# Reading a minibinder interface on a DNA repair methyltransferase

A glutamate in a surface loop marked the binding site on the target, methylated-DNA-[protein]-cysteine S-methyltransferase from Pseudomonadota. It followed a stretch rich in proline and leucine, and helices bearing further glutamates completed the site. A 64-residue minibinder lay across this surface on two helices.

Target sequence: MVMLYLFNSPLGPISYRWDGEACQEVSLSAQIGMPESVDPVSEWLNAYFSNQQAPLPLLAEAATPFQERMRQGLLAIPFGEVRTYGEIAATLHTAPRAMGQALGGNPLPILIPCHRIIAADGLGGFSCGIEWKKKLLKFERSF

Starting binder sequence: NEEELRETRAALARVDREIDEWQAKLSGAIINGDSGATKERFRRELRRLFRIWWALHALERALQ

Backbone model:
Amino acid sequence: MVMLYLFNSPLGPISYRWDGEACQEVSLSAQIGMPESVDPVSEWLNAYFSNQQAPLPLLAEAATPFQERMRQGLLAIPFGEVRTYGEIAATLHTAPRAMGQALGGNPLPILIPCHRIIAADGLGGFSCGIEWKKKLLKFERSF
Amino acid sequence: NEEELRETRAALARVDREIDEWQAKLSGAIINGDSGATKERFRRELRRLFRIWWALHALERALQ
């Protein structure tokens, strides 16, 4: 059964969808009455918010080979570092606009660290809201 | 006891490396458009390794 679970992070409530085998979705918000769980996603989030290592849980398969390449490019950006849209687009041999559109559709924020991509002249966008992006980047810089 | 904790941590490190290797294989299979059967075989190995990791992680916490 696929369930929505709450994770209480130091930056605010996070909800995620775990089906017992893979993480299907992460939202940087939560609804009243969501249960908590002890599972590979919650353990990874505990590690992340403690700047510790844990294996990345299985994730819902990327919809296209390009989206999988994007995930791998994002996962290569170390905790506490950022890259520009142009830098990642060049690495992936794609245009920055196509990269921006693909990032906007990321269903797994934090696990796939799209918040680490910024514009050349500022923070850029974030599908979960600029406030969350600011909090995540500030949190990562504090280590 | 310290010896048990040390052994558990060594086992976790080995399983972590195996998980990384199989994650790379699965990612490559997705990028290359490999068959669903190939991808599912890699997912099964990852699920097996995660069950082992989970048991070792729980043991490590109990020994601390």

At each step, a script made one or two substitutions in the incumbent, the best design so far, and the variant was compared with it. All structures came from a model, and every effect on binding was predicted from them rather than measured.

## The ends of the interface and the loop backbone

The first step was His57→Lys, on the binder's second helix, where the histidine formed a hydrogen bond with target Glu43. The variant came out behind in the prediction. The model could not place it reliably, so no new contacts could be assigned. Lysine might seem a natural partner for glutamate, but opposite charges alone were apparently not enough in this setting.

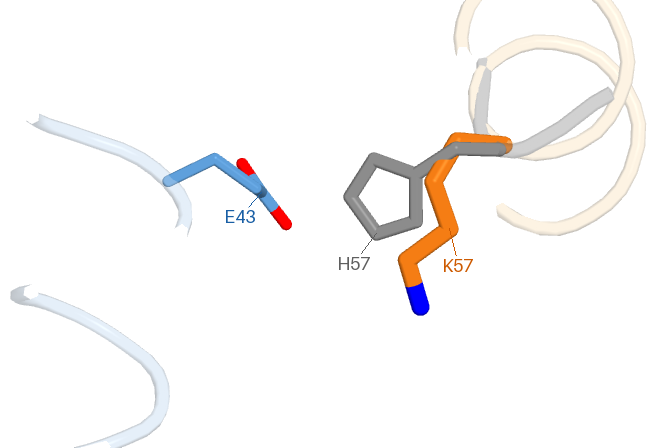
His57→Lys is shown near Glu43, with the old side chain in gray, the new one in orange and the target residue in blue. Dashes in these pictures mark polar contacts in a single prediction; the text counts only contacts that most of the models share.

Leu26→Phe and Ile31→Leu were made together on the first helix. Leu26 only grazed target Leu58, while Ile31 rested against target Glu68 and Arg69. By the model, the pair made binding far less likely, and no dependable pose emerged. The bulkier ring or the shifted branch point could have disturbed the fit, but their effects could not be separated.

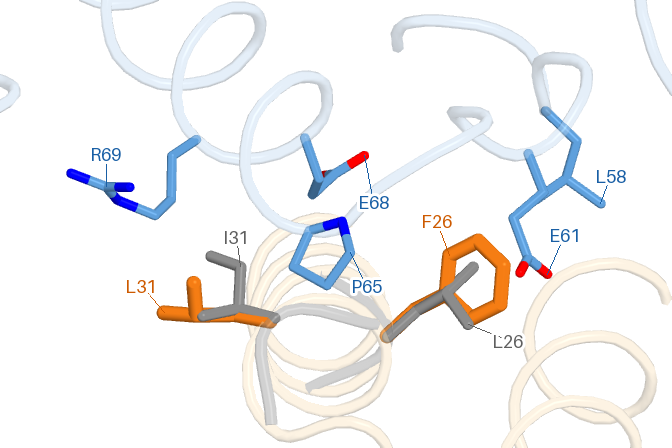
Leu26→Phe and Ile31→Leu are overlaid on the earlier pose near target Leu58, Glu68 and Arg69.

Gln23→Gly changed a first-helix residue that hydrogen-bonded to the backbone of target Leu56. The modelled interface deteriorated sharply, leaving the binder's position uncertain. Glycine has no side chain to make that bond and also tends to loosen helices, so either effect may have contributed.

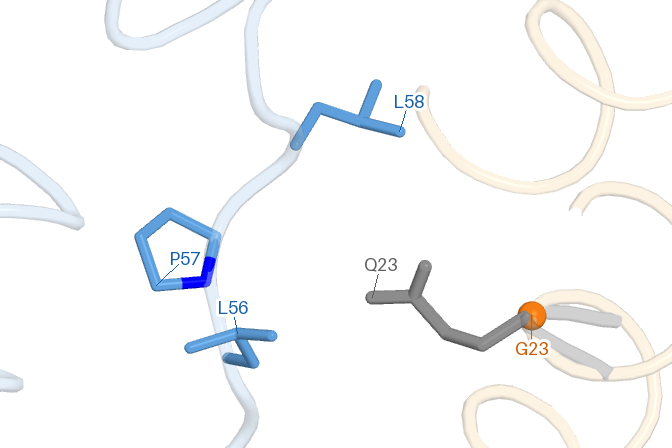
Gln23→Gly is placed on the earlier pose beside target Leu56, Pro57 and Leu58.

Gln23→Ser put a small polar group in place of the same glutamine, the partner of the target's Leu56 backbone. This variant also finished far behind in the prediction, with no trustworthy placement. Serine can form hydrogen bonds but is much shorter. Together, the glycine and serine results suggested that the position needed glutamine's reach.

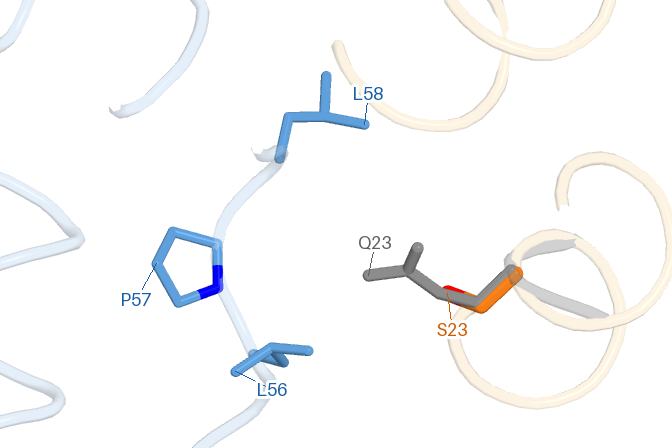
Gln23→Ser is superimposed on the earlier pose next to target Leu56, Pro57 and Leu58.

## The surface around the target's prolines

Trp54→Met replaced a large aromatic residue on the second helix that lay against target Val38, Asp39, Pro40 and Glu43. The modelled interface improved greatly, and the variant became the incumbent. Methionine touched the same residues, while its neighbours gained contacts: binder Phe50 reached target Pro40, and binder Trp53 reached target Glu43 and Ala54. The slimmer, more flexible side chain probably let this part of the helix settle more snugly against the target.

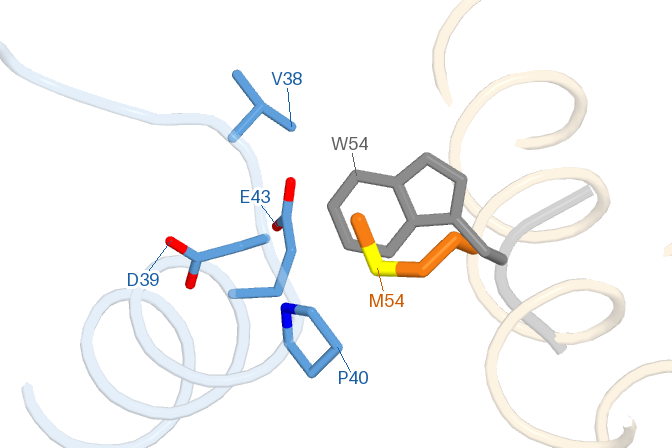
Trp54→Met is shown with target Val38, Asp39, Pro40 and Glu43.

With Met54 carried forward, the next step combined Ile30→Asn and Phe50→Met. Ile30, on the first helix, touched target Glu61 and Glu68, while Phe50, on the second, covered target Pro40, Pro55, Leu56 and Pro57. The prediction put this variant far behind and offered no reliable pose. Asparagine gave up hydrophobic surface, and methionine lacked the flat ring that often suits prolines. Either loss might have been responsible.

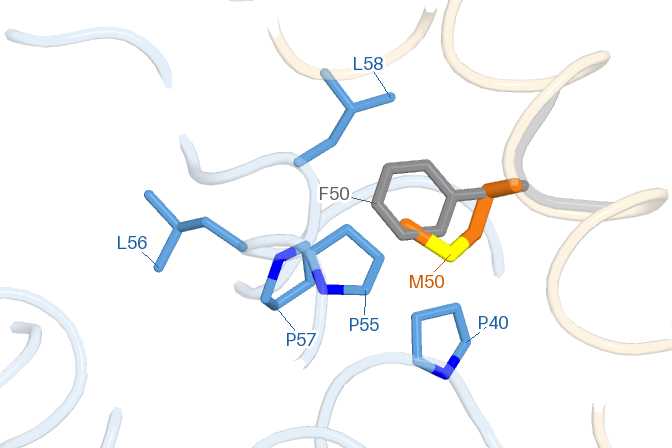
Phe50→Met is laid onto the earlier pose among target Pro40, Pro55, Leu56 and Pro57.

## The charged patch around target Glu61 and Glu68

Ser27→Thr added a methyl group to a first-helix residue that sat against target Glu68 and Gln72 and hydrogen-bonded to both. The model judged the variant much less likely to bind. Threonine kept the same bonds and packing partners, so the contacts did not explain the result. Its branched shape may have been awkward here, as it often is in helices.

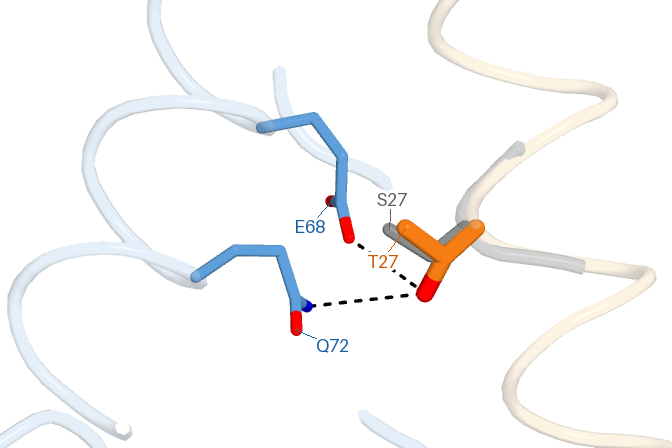
Ser27→Thr appears alongside target Glu68 and Gln72.

A turn farther along, Ile31→Lys introduced a positive charge where isoleucine had leaned on target Glu68 and Arg69. A large deterioration of the modelled interface followed, and the binder could not be positioned with confidence. Lysine could in principle pair with the glutamate, but it may have been repelled by the arginine or lacked isoleucine's compact fit.

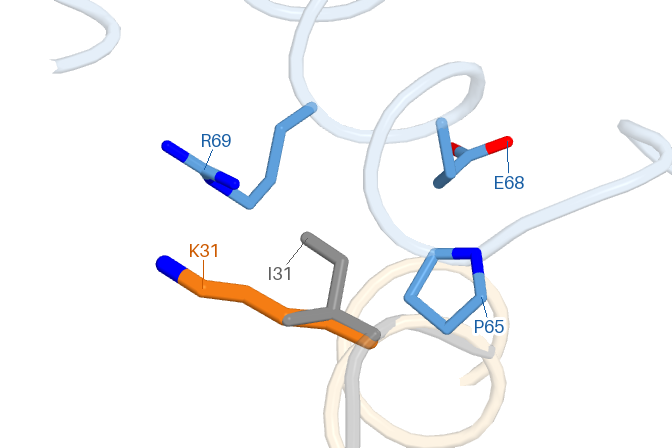
Ile31→Lys is overlaid on the earlier pose near target Pro65, Glu68 and Arg69.

Ile31→Val shortened the same side chain, still facing target Glu68 and Arg69, by one carbon. It came out behind in the prediction, though not as heavily as lysine had. Valine retained both partners but probably covered them less fully. Charged residues have nonpolar stems, and a hydrophobic side chain of suitable size can pack against them.

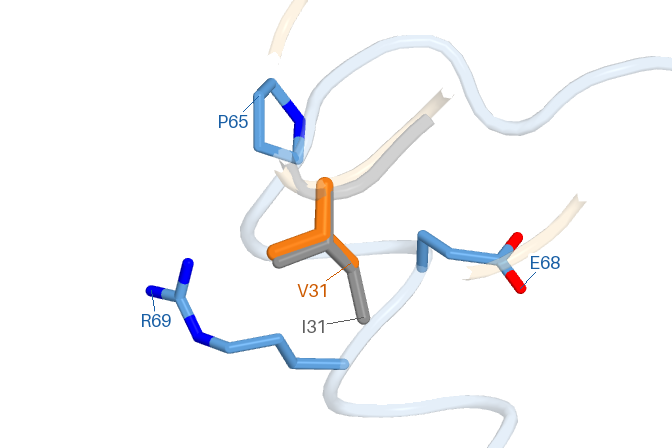
Ile31→Val is drawn with target Pro65, Glu68 and Arg69.

On the second helix, Lys39→Thr exchanged a residue that lay along target Glu61 and formed a salt bridge with it. Binding became far less likely, by the model, and no convincing arrangement was found. Short and uncharged, threonine presumably could replace neither the lysine's reach nor its attraction to the loop glutamate.

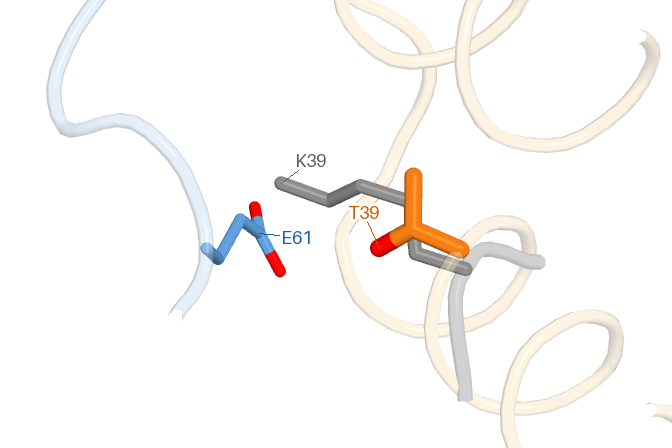
Lys39→Thr is shown near target Glu61.

Lys39→Glu reversed the charge on the binder's side of that salt bridge to target Glu61. The modelled interface again deteriorated severely, and the pose remained unresolved. Repulsion between the acids was plausible, but since neutral threonine had also fared badly, losing the lysine's pairing was the simpler explanation for both results.

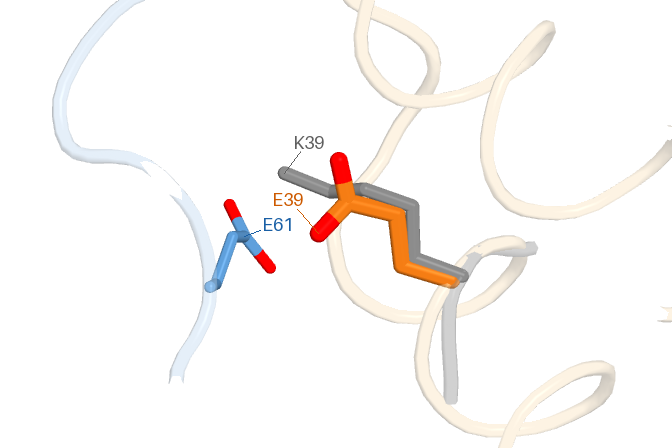
Lys39→Glu is set onto the earlier pose beside target Glu61.

Ile30→Met and His57→Lys then changed opposite ends of the interface. Ile30 contacted target Glu61 and Glu68, while His57 touched and hydrogen-bonded to target Glu43. The pair came out far ahead in the prediction, and both substitutions joined Met54 in the new incumbent. Met30 kept isoleucine's partners and extended to target Thr64 and Pro65, whereas Lys57 hardly met Glu43. This wider reach, along with the earlier setback for His57→Lys alone, suggested methionine as the source of the gain. However, Ile30→Met was never made alone, and the lysine had been tested with Trp54 still present, so the credit remained with the pair.

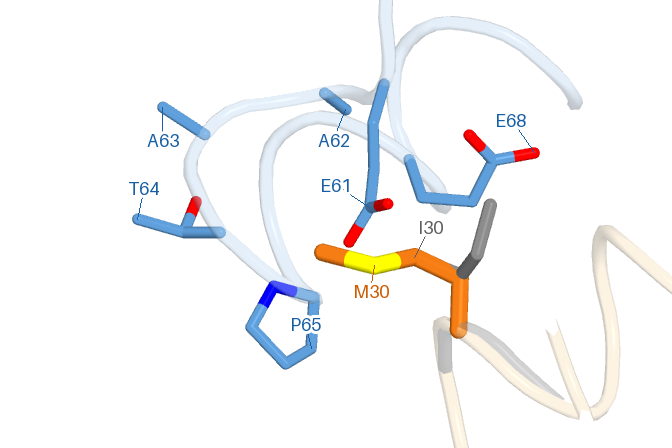
Ile30→Met is shown among target Glu61, Thr64, Pro65 and Glu68.

Leu26→Phe was next paired with Met30→Arg. Leu26 made only glancing contact with target Leu58, and Met30 spanned target Glu61, Thr64, Pro65 and Glu68. According to the model, this design was much less likely to bind. Phe26 now pressed on Leu58, Arg30 formed a salt bridge with Glu68, and binder Arg43 gained one with target Glu21. Yet Arg30 no longer touched Thr64 or Pro65. That lost packing may have outweighed the new charge pairs, which often contribute little when exposed to water, although the phenylalanine could also have carried a cost.

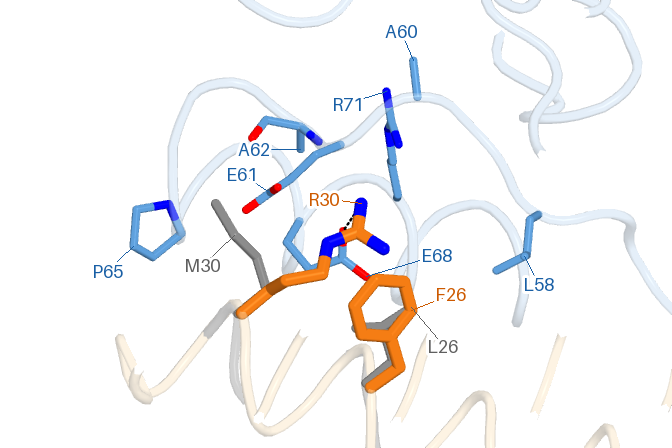
Leu26→Phe and Met30→Arg appear with target Leu58, Glu61, Pro65 and Glu68.

## Packing positions along both binder helices

Met30→Ile and Met54→Ile placed a branched side chain on each helix. Met30 had lain across target Glu61, Thr64, Pro65 and Glu68, and Met54 across target Val38, Asp39, Pro40 and Glu43. The modelled interface deteriorated greatly. Ile30 lost Thr64 and Pro65, while Ile54 lost Val38 and Glu43. Isoleucine is similar to methionine in volume but shorter, so reach seemed to matter, though the penalty could not be divided between the positions.

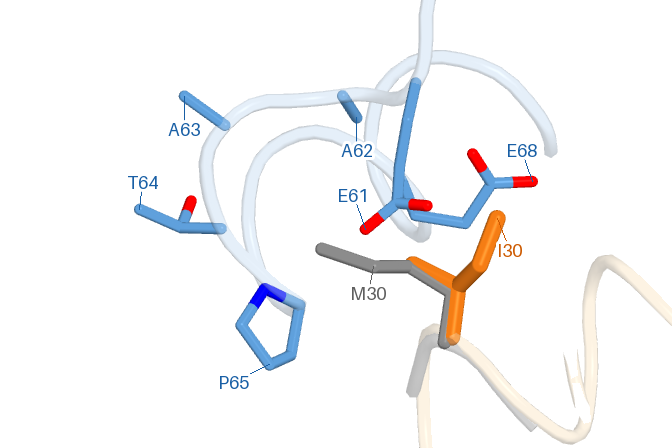
Met30→Ile is drawn beside target Glu61, Thr64, Pro65 and Glu68.

Asn32→Arg came together with Phe50→Tyr. Asn32, on the first helix, had no consistent partner on the target, while Phe50 sat against target Pro40, Pro55 and Pro57. In the prediction, the variant fell behind the incumbent. Arg32 likewise found no lasting contact. Tyr50 kept the prolines, added target Leu56 and Leu58, and hydrogen-bonded to the Leu56 backbone, so the contacts did not account for the decline. Removing water from the hydroxyl might have cost more than the bond returned, or the arginine might have acted indirectly.

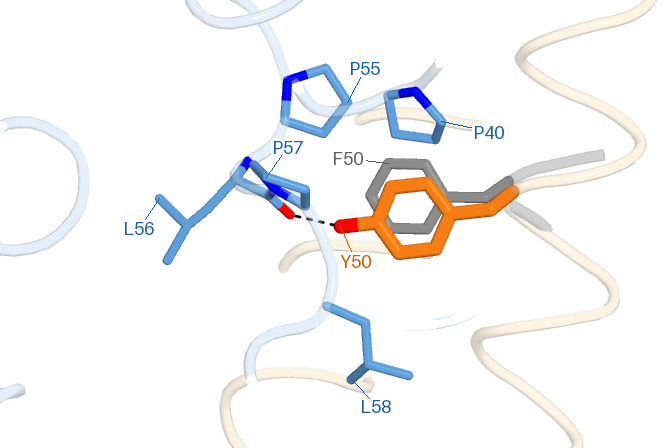
Phe50→Tyr is shown with target Pro40, Pro55, Leu56, Pro57 and Leu58.

Trp53→Tyr swapped one aromatic residue for another on the second helix, where tryptophan covered target Glu43, Ala54 and Pro55. The model found binding much less likely. Tyrosine held on to Pro55 alone, which suggested that tryptophan's broader, fused rings were needed to span the gap between the target's helix and loop.

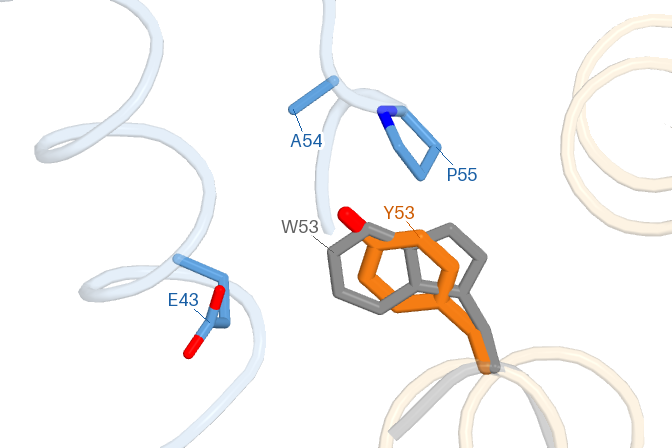
Trp53→Tyr appears next to target Glu43, Ala54 and Pro55.

Met30→Leu and Ile31→Glu altered adjacent residues on the first helix. Met30 touched target Glu61, Thr64, Pro65 and Glu68, and Ile31 rested on target Glu68 and Arg69. The combination came out far behind in the prediction. Leu30 did not reach Thr64 or Pro65, while Glu31 kept isoleucine's partners but brought a negative charge close to Glu68. Shorter reach, charge repulsion or both could have explained the outcome.

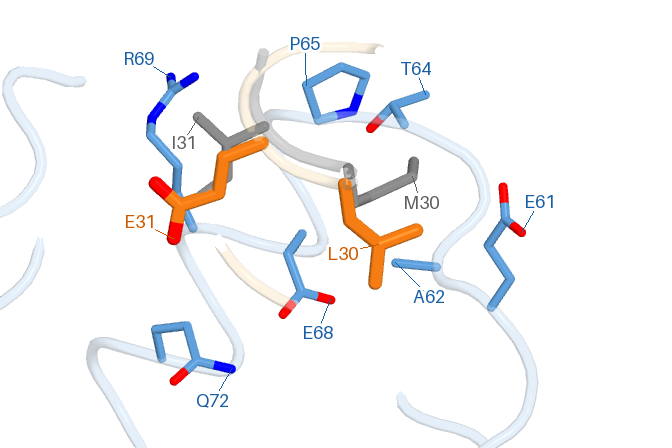
Met30→Leu and Ile31→Glu are shown among target Glu61, Thr64, Pro65, Glu68 and Arg69.

## The whole interface

The best design overall carried Ile30→Met, Trp54→Met and His57→Lys. It came out far ahead of the starting design in the prediction, and its interface was modelled with confidence.

Final binder sequence: NEEELRETRAALARVDREIDEWQAKLSGAMINGDSGATKERFRRELRRLFRIWMALKALERALQ

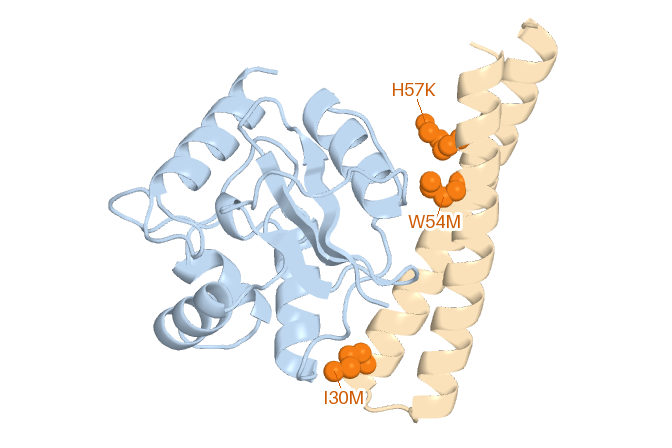
The final complex is shown with the target in pale blue, the binder in pale orange and the side chains that differ from the start as orange spheres.

On the binder's first helix, the predictions favored a polar side chain long enough to reach the target's Leu56 backbone, as Gln23 was, and the small hydroxyl of Ser27 beside target Glu68 and Gln72. They preferred designs with long, unbranched Met30, the only residue tried there that was seen to reach target Thr64 and Pro65. Next to it, hydrophobic Ile31 suited target Glu68 and Arg69.

On the second helix, they favored positively charged Lys39 opposite target Glu61, aromatic Phe50 and broad Trp53 over the target's prolines, and flexible Met54 against target Val38, Asp39, Pro40 and Glu43. Lys57 was carried along without evidence of a benefit of its own, and it was binder Arg61 that formed a salt bridge with target Glu43. Binder Asp16 and Ile19 on target Pro55, Leu46 on target Leu58, and Arg47 paired with target Glu21 completed the interface, though none was varied.

The predictions argued against shortening binder Gln23, giving up the positive charge of Lys39, branching Ser27, shrinking or charging Ile31, narrowing Trp53, or keeping a bulky tryptophan at position 54. Extra salt bridges and hydrogen bonds did not guarantee a gain. Despite its many acidic residues, this site favored, in the model, a binder that kept its polar anchors and surrounded them with nonpolar side chains of matching length and shape.